# Substitutions in a minibinder against a BolA family regulator

The target is a bacterial BolA family transcriptional regulator.

Target sequence: MLNHEVKQRIESGIQGAECLVSEFSGGNDHYSVVVIADAFDGQAALKRHRMIMELFQNEMNTGEVHALTIKTFTRQQWENEKQKMAAKPF

Starting binder, the first reference: SLAEFKSLRVTLDLSKKEAKDFAKDIEKALKKAGAKNVKVKVDNGVIDVKFLADSAMAKGPNGGLRVPVDYKDKKTGQNVTMNMWFTPVQ

Backbone model:
Amino acid sequence: MLNHEVKQRIESGIQGAECLVSEFSGGNDHYSVVVIADAFDGQAALKRHRMIMELFQNEMNTGEVHALTIKTFTRQQWENEKQKMAAKPF
Amino acid sequence: SLAEFKSLRVTLDLSKKEAKDFAKDIEKALKKAGAKNVKVKVDNGVIDVKFLADSAMAKGPNGGLRVPVDYKDKKTGQNVTMNMWFTPVQ
């Protein structure tokens, strides 16, 4: 799948979600996603991952999705994460 | 005949302990389904799974095999069933 298609499916499938798709180390078979949604509030970490992985059931079944790195945040958790990154030296 | 299967490599937003607990649940579910030589590795939040299973059990496109894995999240007390997808090793 294209990175834009991954982003669109997640943002369409989870109410209020923002998805950032990024690439690690230049591999051709990895998708890295950061998903930010208040729908994750109060949800177990694995349930958050299930909500995302179930959107790609067909592509996992065909093997089109080979590796998936998922990080999930509420909006508040994402703001905290951004502040940690901004506090690091150059 | 027996074929080797592997998981999608997934980096989960879980603590090291939570990832180890989920890995045990994966192994348990695979053994219950009849898989042999189950190997589950957890390294820095990455879970890799390999096993042998009868190729006749794989009914998905391209020989894919779906296994439901039950996990109880200790932080929330929630029970989560996560469908894990496995593909034959070439």
């Amino acid at each position: 799948m294209l990175n834009h298609e991954v982003k669109q499916r997640i943002e369409s499938g989870i109410q209020g979600a923002e998805c950032l798709v990024s690439e690690f180390s230049g591999g051709n078979d990895h998708y890295s996603v950061v998903v930010i949604a208040d729908a994750f509030d109060g949800q177990a970490a694995l349930k958050r991952h299930r909500m995302i992985m179930e959107l790609f059931q067909n592509e996992m079944n065909t093997g089109e999705v080979h590796a998936l790195t998922i990080k999930t945040f509420t909006r508040q958790q994402w703001e905290n994460e951004k502040q940690k990154m901004a506090a690091k030296p150059f | 005949s027996l074929a080797e299967f592997k998981s999608l490599r997934v980096t989960l937003d879980l603590s090291k302990k939570e990832a180890k607990d989920f890995a045990k649940d994966i192994e348990k579910a695979l053994k219950k389904a009849g898989a042999k030589n189950v190997k589950v590795k957890v390294d820095n939040g990455v879970i890799d799974v390999k096993f042998l299973a009868d190729s006749a059990m794989a009914k998905g496109p391209n020989g894919g095999l779906r296994v439901p894995v039950d996990y109880k999240d200790k932080k929330t007390g929630q029970n989560v069933t996560m469908n894990m997808w496995f593909t034959p090793v070439q």

All structures and outcomes here are computed predictions, not experimental measurements.

## 1. Gln78Trp

Gln78Trp gives a large predicted loss. In the reference, Gln78 rests against target Ala44 and hydrogen-bonds to its backbone. With tryptophan the binder cannot be placed reliably, perhaps because the bulky ring fits poorly where a slender amide sat.

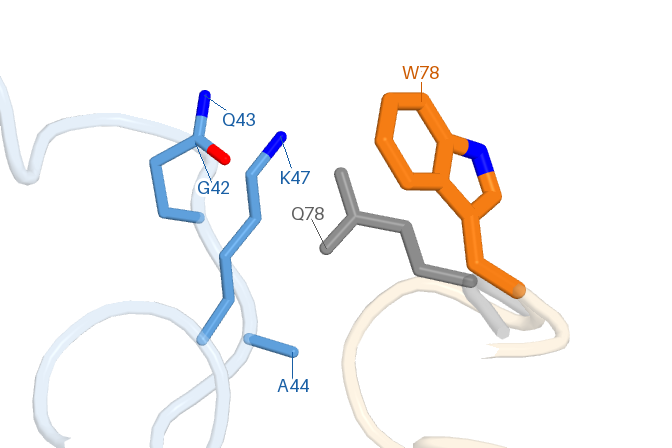
Gln78Trp overlaid on the reference pose near target Gln43, Ala44 and Lys47, with the old side chain gray, the new one orange and target residues blue. These views use one predicted model apiece and draw its polar contacts as dashes; a bond that most other predictions lack is treated as absent in the text.

## 2. Thr81Tyr

Thr81Tyr leaves computed binding about level and is not kept. Both residues hydrogen-bond to target Arg50 through their backbone, which probably explains the tolerance. Binder Gln78 loses its packing against target Ala44 at no evident cost.

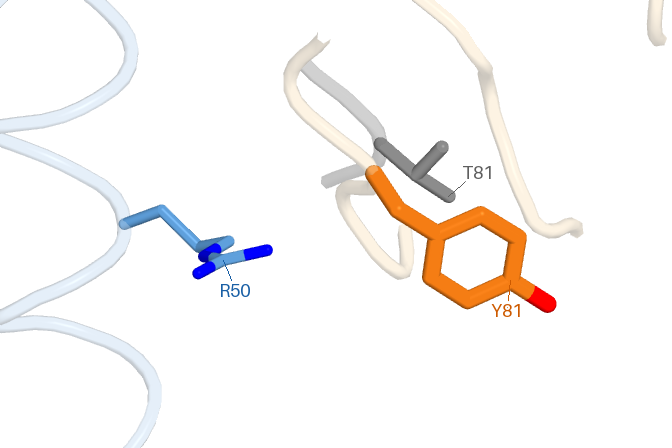
Thr81Tyr beside target Arg50.

## 3. Thr11Pro

With Thr11Pro, the modelled interface deteriorates sharply. Thr11 pairs backbone to backbone with target strand residues Leu68 and Ile70 and touches Thr69. Proline lacks an amide hydrogen and likely disrupts this pairing; no dependable binding mode emerges.

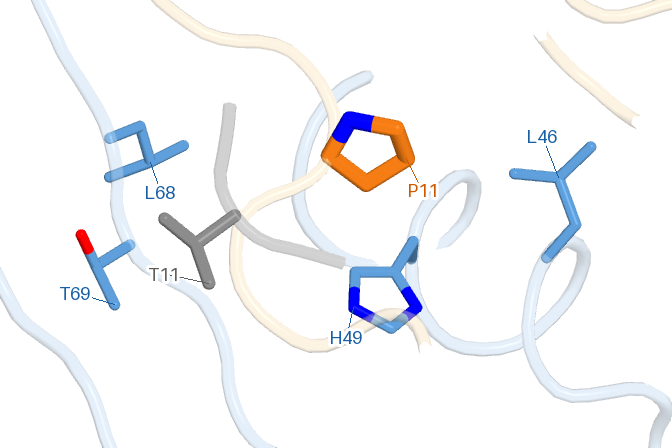
Thr11Pro overlaid on the reference pose near target His49, Leu68 and Thr69.

## 4. Gly60Glu

Predicted affinity is essentially unchanged by Gly60Glu. The loop glycine has no stable target contact, and glutamate only grazes target Asn61. Binder Trp85 adds contacts with target Met53, Gln57 and Asn61 without net benefit, so the reference stands.

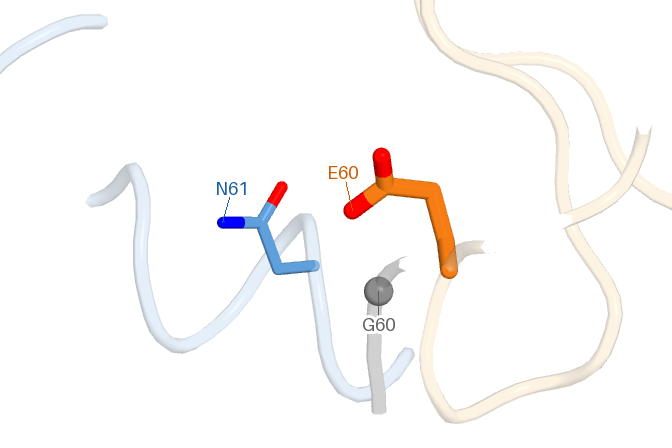
Gly60Glu beside target Asn61.

## 5. Asp73Gln

Asp73Gln is expected to hurt badly. Asp73 lies against target Ala44, and the longer, neutral glutamine leaves the binder's placement uncertain. That modest contact does not explain so large an effect.

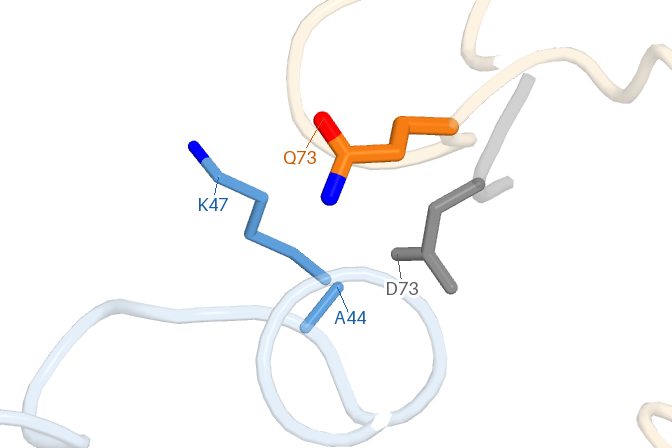
Asp73Gln near target Ala44 and Lys47.

## 6. Arg9Gly, Thr11Ile, Leu12Pro, Phe22Asp

Computed binding drops steeply with Arg9Gly, Thr11Ile, Leu12Pro and Phe22Asp. In the reference, Arg9 and Thr11 run along the target strand, Leu12 meets target His49, and Phe22 meets target Leu46. This design yields no reliable complex. Glycine and proline may unsettle the pairing, and aspartate suits a leucine neighbour poorly, but their effects cannot be separated.

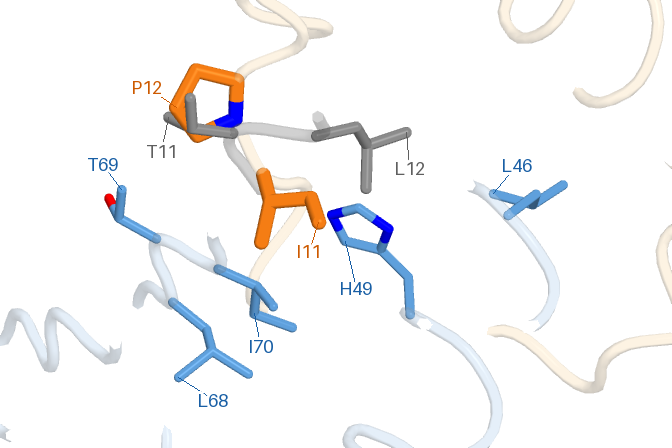
Thr11Ile and Leu12Pro overlaid on the reference pose near target His49, Leu68 and Ile70.

## 7. Lys17Ser

Lys17Ser brings a predicted gain and becomes the reference. Neither residue at this helix position holds a target contact, so the effect is presumably indirect. Binder Arg9 gains packing against target Met60 and hydrogen bonds to the backbones of Met60 and Val65, while binder Leu8, Leu14 and Gln78 lose some packing.

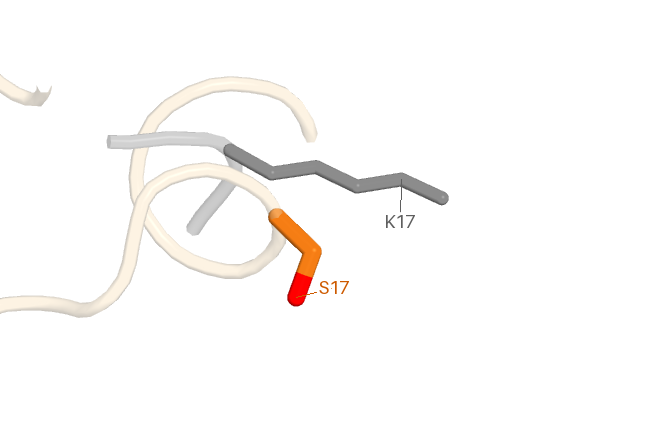
Lys17Ser, with no target residue close enough to draw.

## 8. Arg9Lys, Asp13Leu, Arg66Met, Asn83Gln

Together, Arg9Lys, Asp13Leu, Arg66Met and Asn83Gln greatly decrease predicted affinity. Arg9 hydrogen-bonds to the target backbone at Met60, Val65 and His66, a network lysine may be unable to reproduce. Binder Asp13 contacts target His49 and Lys71, Arg66 brushes target Asn61, and Asn83 bonds to target Gln57. The new complex is too uncertain to show which change matters.

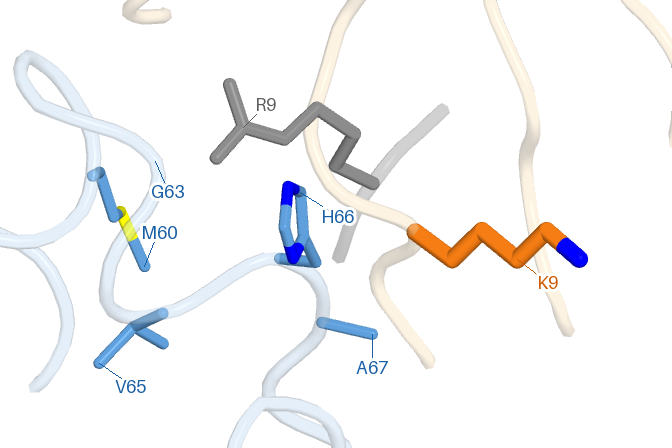
Arg9Lys near target Met60, Val65 and His66.

## 9. Leu12Tyr, Asn83Arg

The modelled interface improves with Leu12Tyr and Asn83Arg, and both carry forward. Tyr12 keeps the contact with target His49 and also reaches Leu46, suggesting that a ring covers this helix face more fully. Arg83 gives up asparagine's bond to target Gln57, and binder Arg9 trades target Met60 and Val65 for Ala67. Neither substitution is tested alone.

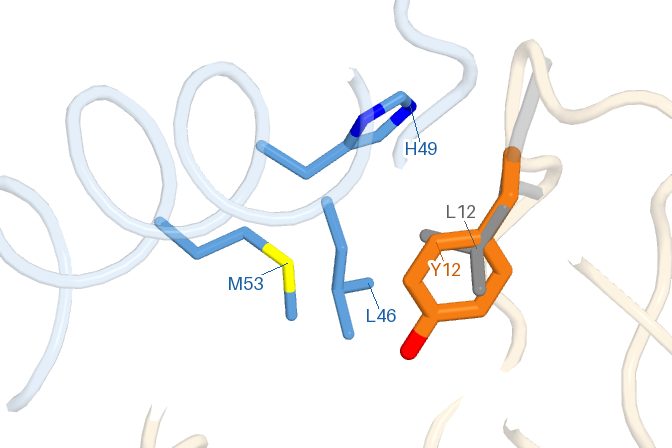
Leu12Tyr near target Leu46, His49 and Met53.

## 10. Thr11Ile, Glu18Asp, Asn62Met, Asp73His

A large predicted loss follows Thr11Ile, Glu18Asp, Asn62Met and Asp73His. In the reference, Thr11 pairs with the target strand, Glu18 skims target Ala45, Asn62 bonds to the backbone of target Asn61, and Asp73 touches target Ala44. The design has no trustworthy placement. Replacing Asp73 may contribute, as design 5 suggests.

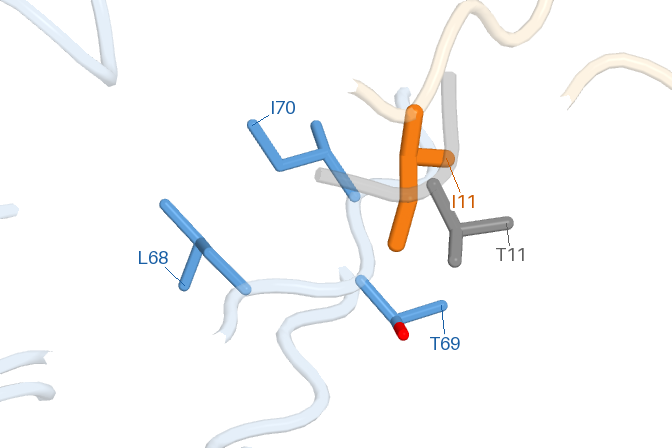
Thr11Ile overlaid on the reference pose beside target Leu68, Thr69 and Ile70.

## 11. Gln78Glu, Met82Phe

Gln78Glu with Met82Phe sends computed binding far down. Glu78 forms a salt bridge with target Lys47 but loses glutamine's hydrogen bonds to target Gly42 and Gln43. Phe82 keeps methionine's partners and adds target His49, yet binder Val80 loses target Leu46. Either the missing bonds or the rigid ring could be responsible.

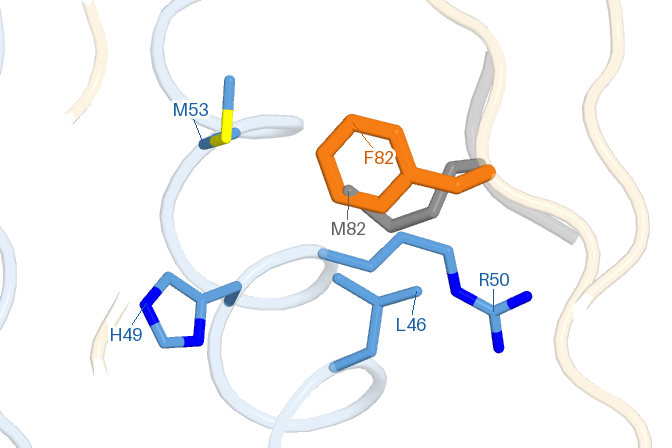
Met82Phe among target Leu46, His49, Arg50 and Met53.

## 12. Tyr71Phe

Predicted affinity decreases with Tyr71Phe. Both rings touch target Leu46, but binder Val80 loses that same partner and binder Arg66 loses its hydrogen bond to target Gln57. The hydroxyl may help position neighbouring binder residues.

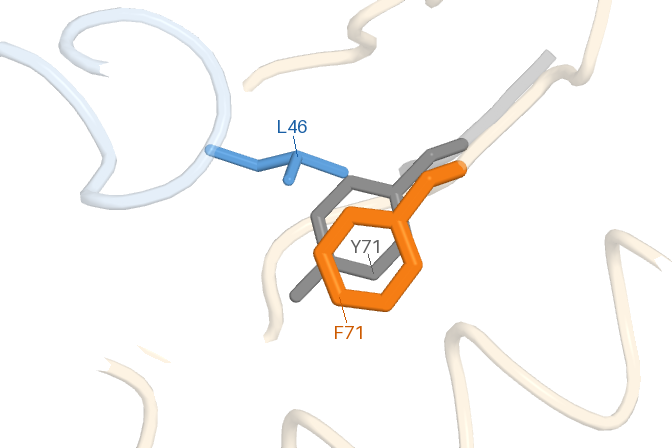
Tyr71Phe beside target Leu46.

## 13. Tyr12Leu, Arg66Val

The modelled interface deteriorates markedly under Tyr12Leu and Arg66Val. Leu12 still reaches target Leu46 and His49, whereas Val66 cannot make arginine's hydrogen bond to target Gln57. Binder Arg9, Asp13 and Leu14 also shed contacts. This fits a preference for tyrosine at 12 without isolating it.

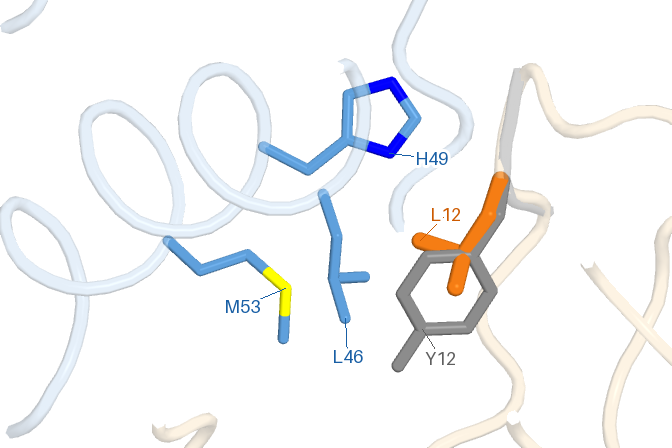
Tyr12Leu near target Leu46, His49 and Met53.

## 14. Ser7Pro, Asp25Ala, Pro61Phe, Lys72Thr

Ser7Pro, Asp25Ala, Pro61Phe and Lys72Thr raise computed binding, and all enter the reference. Where Pro61 only grazes target Asn61, Phe61 lies against target Asn61 and Thr62 and bonds to Asn61 through its backbone. Binder Arg83 gains a salt bridge with target Glu54, and Tyr12 reaches target Met53. The other substituted positions lack stable target contacts, making Phe61 a plausible but unproven cause.

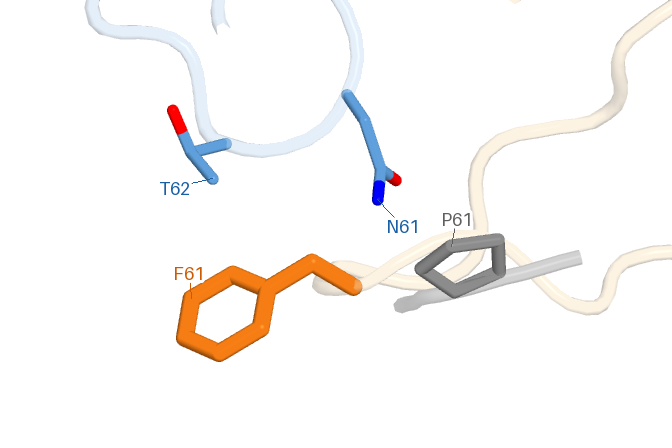
Pro61Phe beside target Asn61 and Thr62.

## 15. Met82Tyr

Met82Tyr is expected to hurt severely. Tyrosine keeps methionine's contacts with target Leu46, His49, Arg50 and Met53. However, binder Tyr12 loses target His49 and Met53, and Thr11 loses its backbone bond to target Ile70. The ring probably crowds a space that flexible methionine shares with Tyr12.

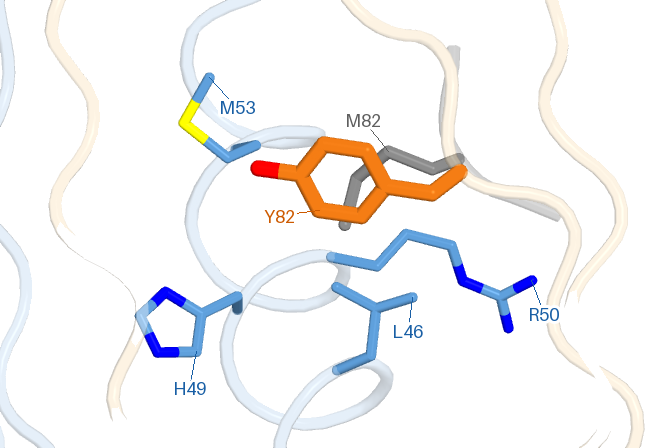
Met82Tyr among target Leu46, His49, Arg50 and Met53.

## 16. Phe61Tyr, Met82Asp

Predicted affinity falls sharply with Phe61Tyr and Met82Asp, and no convincing complex forms. Aspartate puts a short, charged group where methionine covers target Leu46 and Met53. That seems costlier than adding a hydroxyl near target Asn61 and Thr62, although the two changes are not separated.

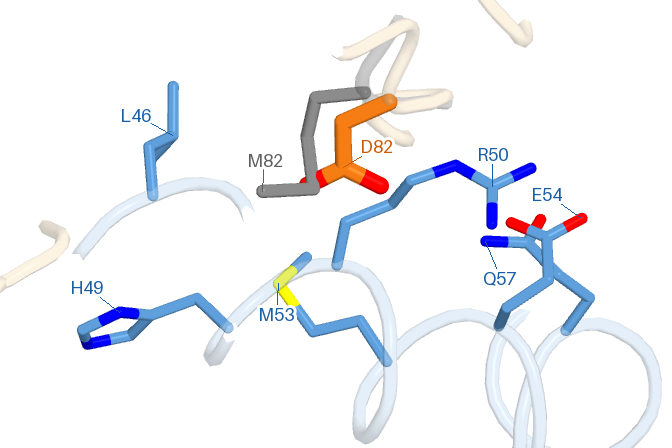
Met82Asp overlaid on the reference pose near target Leu46, His49, Arg50 and Met53.

## 17. Ala3Lys, Phe61Pro, Arg83Asn, Thr87Glu

Ala3Lys, Phe61Pro, Arg83Asn and Thr87Glu produce a large predicted loss. Pro61 retains only a glancing contact with target Asn61, and Asn83 forfeits the salt bridge to target Glu54. Binder Thr11 also loses its bond to target Ile70. Lys3 makes no lasting contact and Glu87 merely brushes target His66, so the reversions at 61 and 83 are the likelier causes.

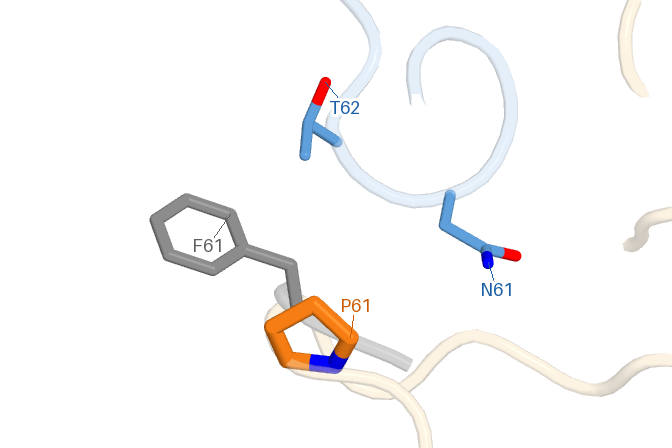
Phe61Pro beside target Asn61 and Thr62.

## What the predictions favor

Design 14 is the best overall, with a confidently modelled interface and predicted binding far above the start. It carries Ser7Pro, Leu12Tyr, Lys17Ser, Asp25Ala, Pro61Phe, Lys72Thr and Asn83Arg.

Final sequence: SLAEFKPLRVTYDLSKSEAKDFAKAIEKALKKAGAKNVKVKVDNGVIDVKFLADSAMAKGFNGGLRVPVDYTDKKTGQNVTMRMWFTPVQ

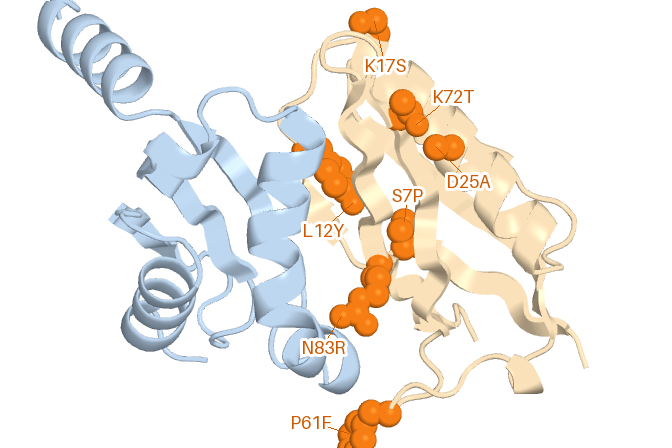
The final complex, with the target pale blue, the binder pale orange and side chains that differ from the start as orange spheres.

The predictions favor a binder that pairs with the target's strand and covers the neighbouring helix. Binder positions 9 and 11 supply backbone hydrogen bonds to the strand at target Leu68 and Ile70. The helix face formed by target Leu46, His49 and Met53 is best served by flexible, nonpolar methionine at binder position 82, with tyrosines at 12 and 71 and support from Val10, Phe22 and Val80.

At the edges, the favored binder keeps Asp73 and a neutral amide at 78 beside target Ala44. It also has an aromatic ring at 61 against target Asn61 and Thr62, and arginine at 83 facing target Glu54. The evidence for positions 12, 61 and 83 comes only from combined substitutions. Serine at 17 is expected to help without touching the target, while positions 60 and 81 tolerate the replacements tried.

The predictions argue against proline at 11, glutamine at 73, tryptophan at 78, tyrosine at 82 and removing the hydroxyl at 71. Less directly, they also disfavor phenylalanine or aspartate at 82 and glutamate at 78.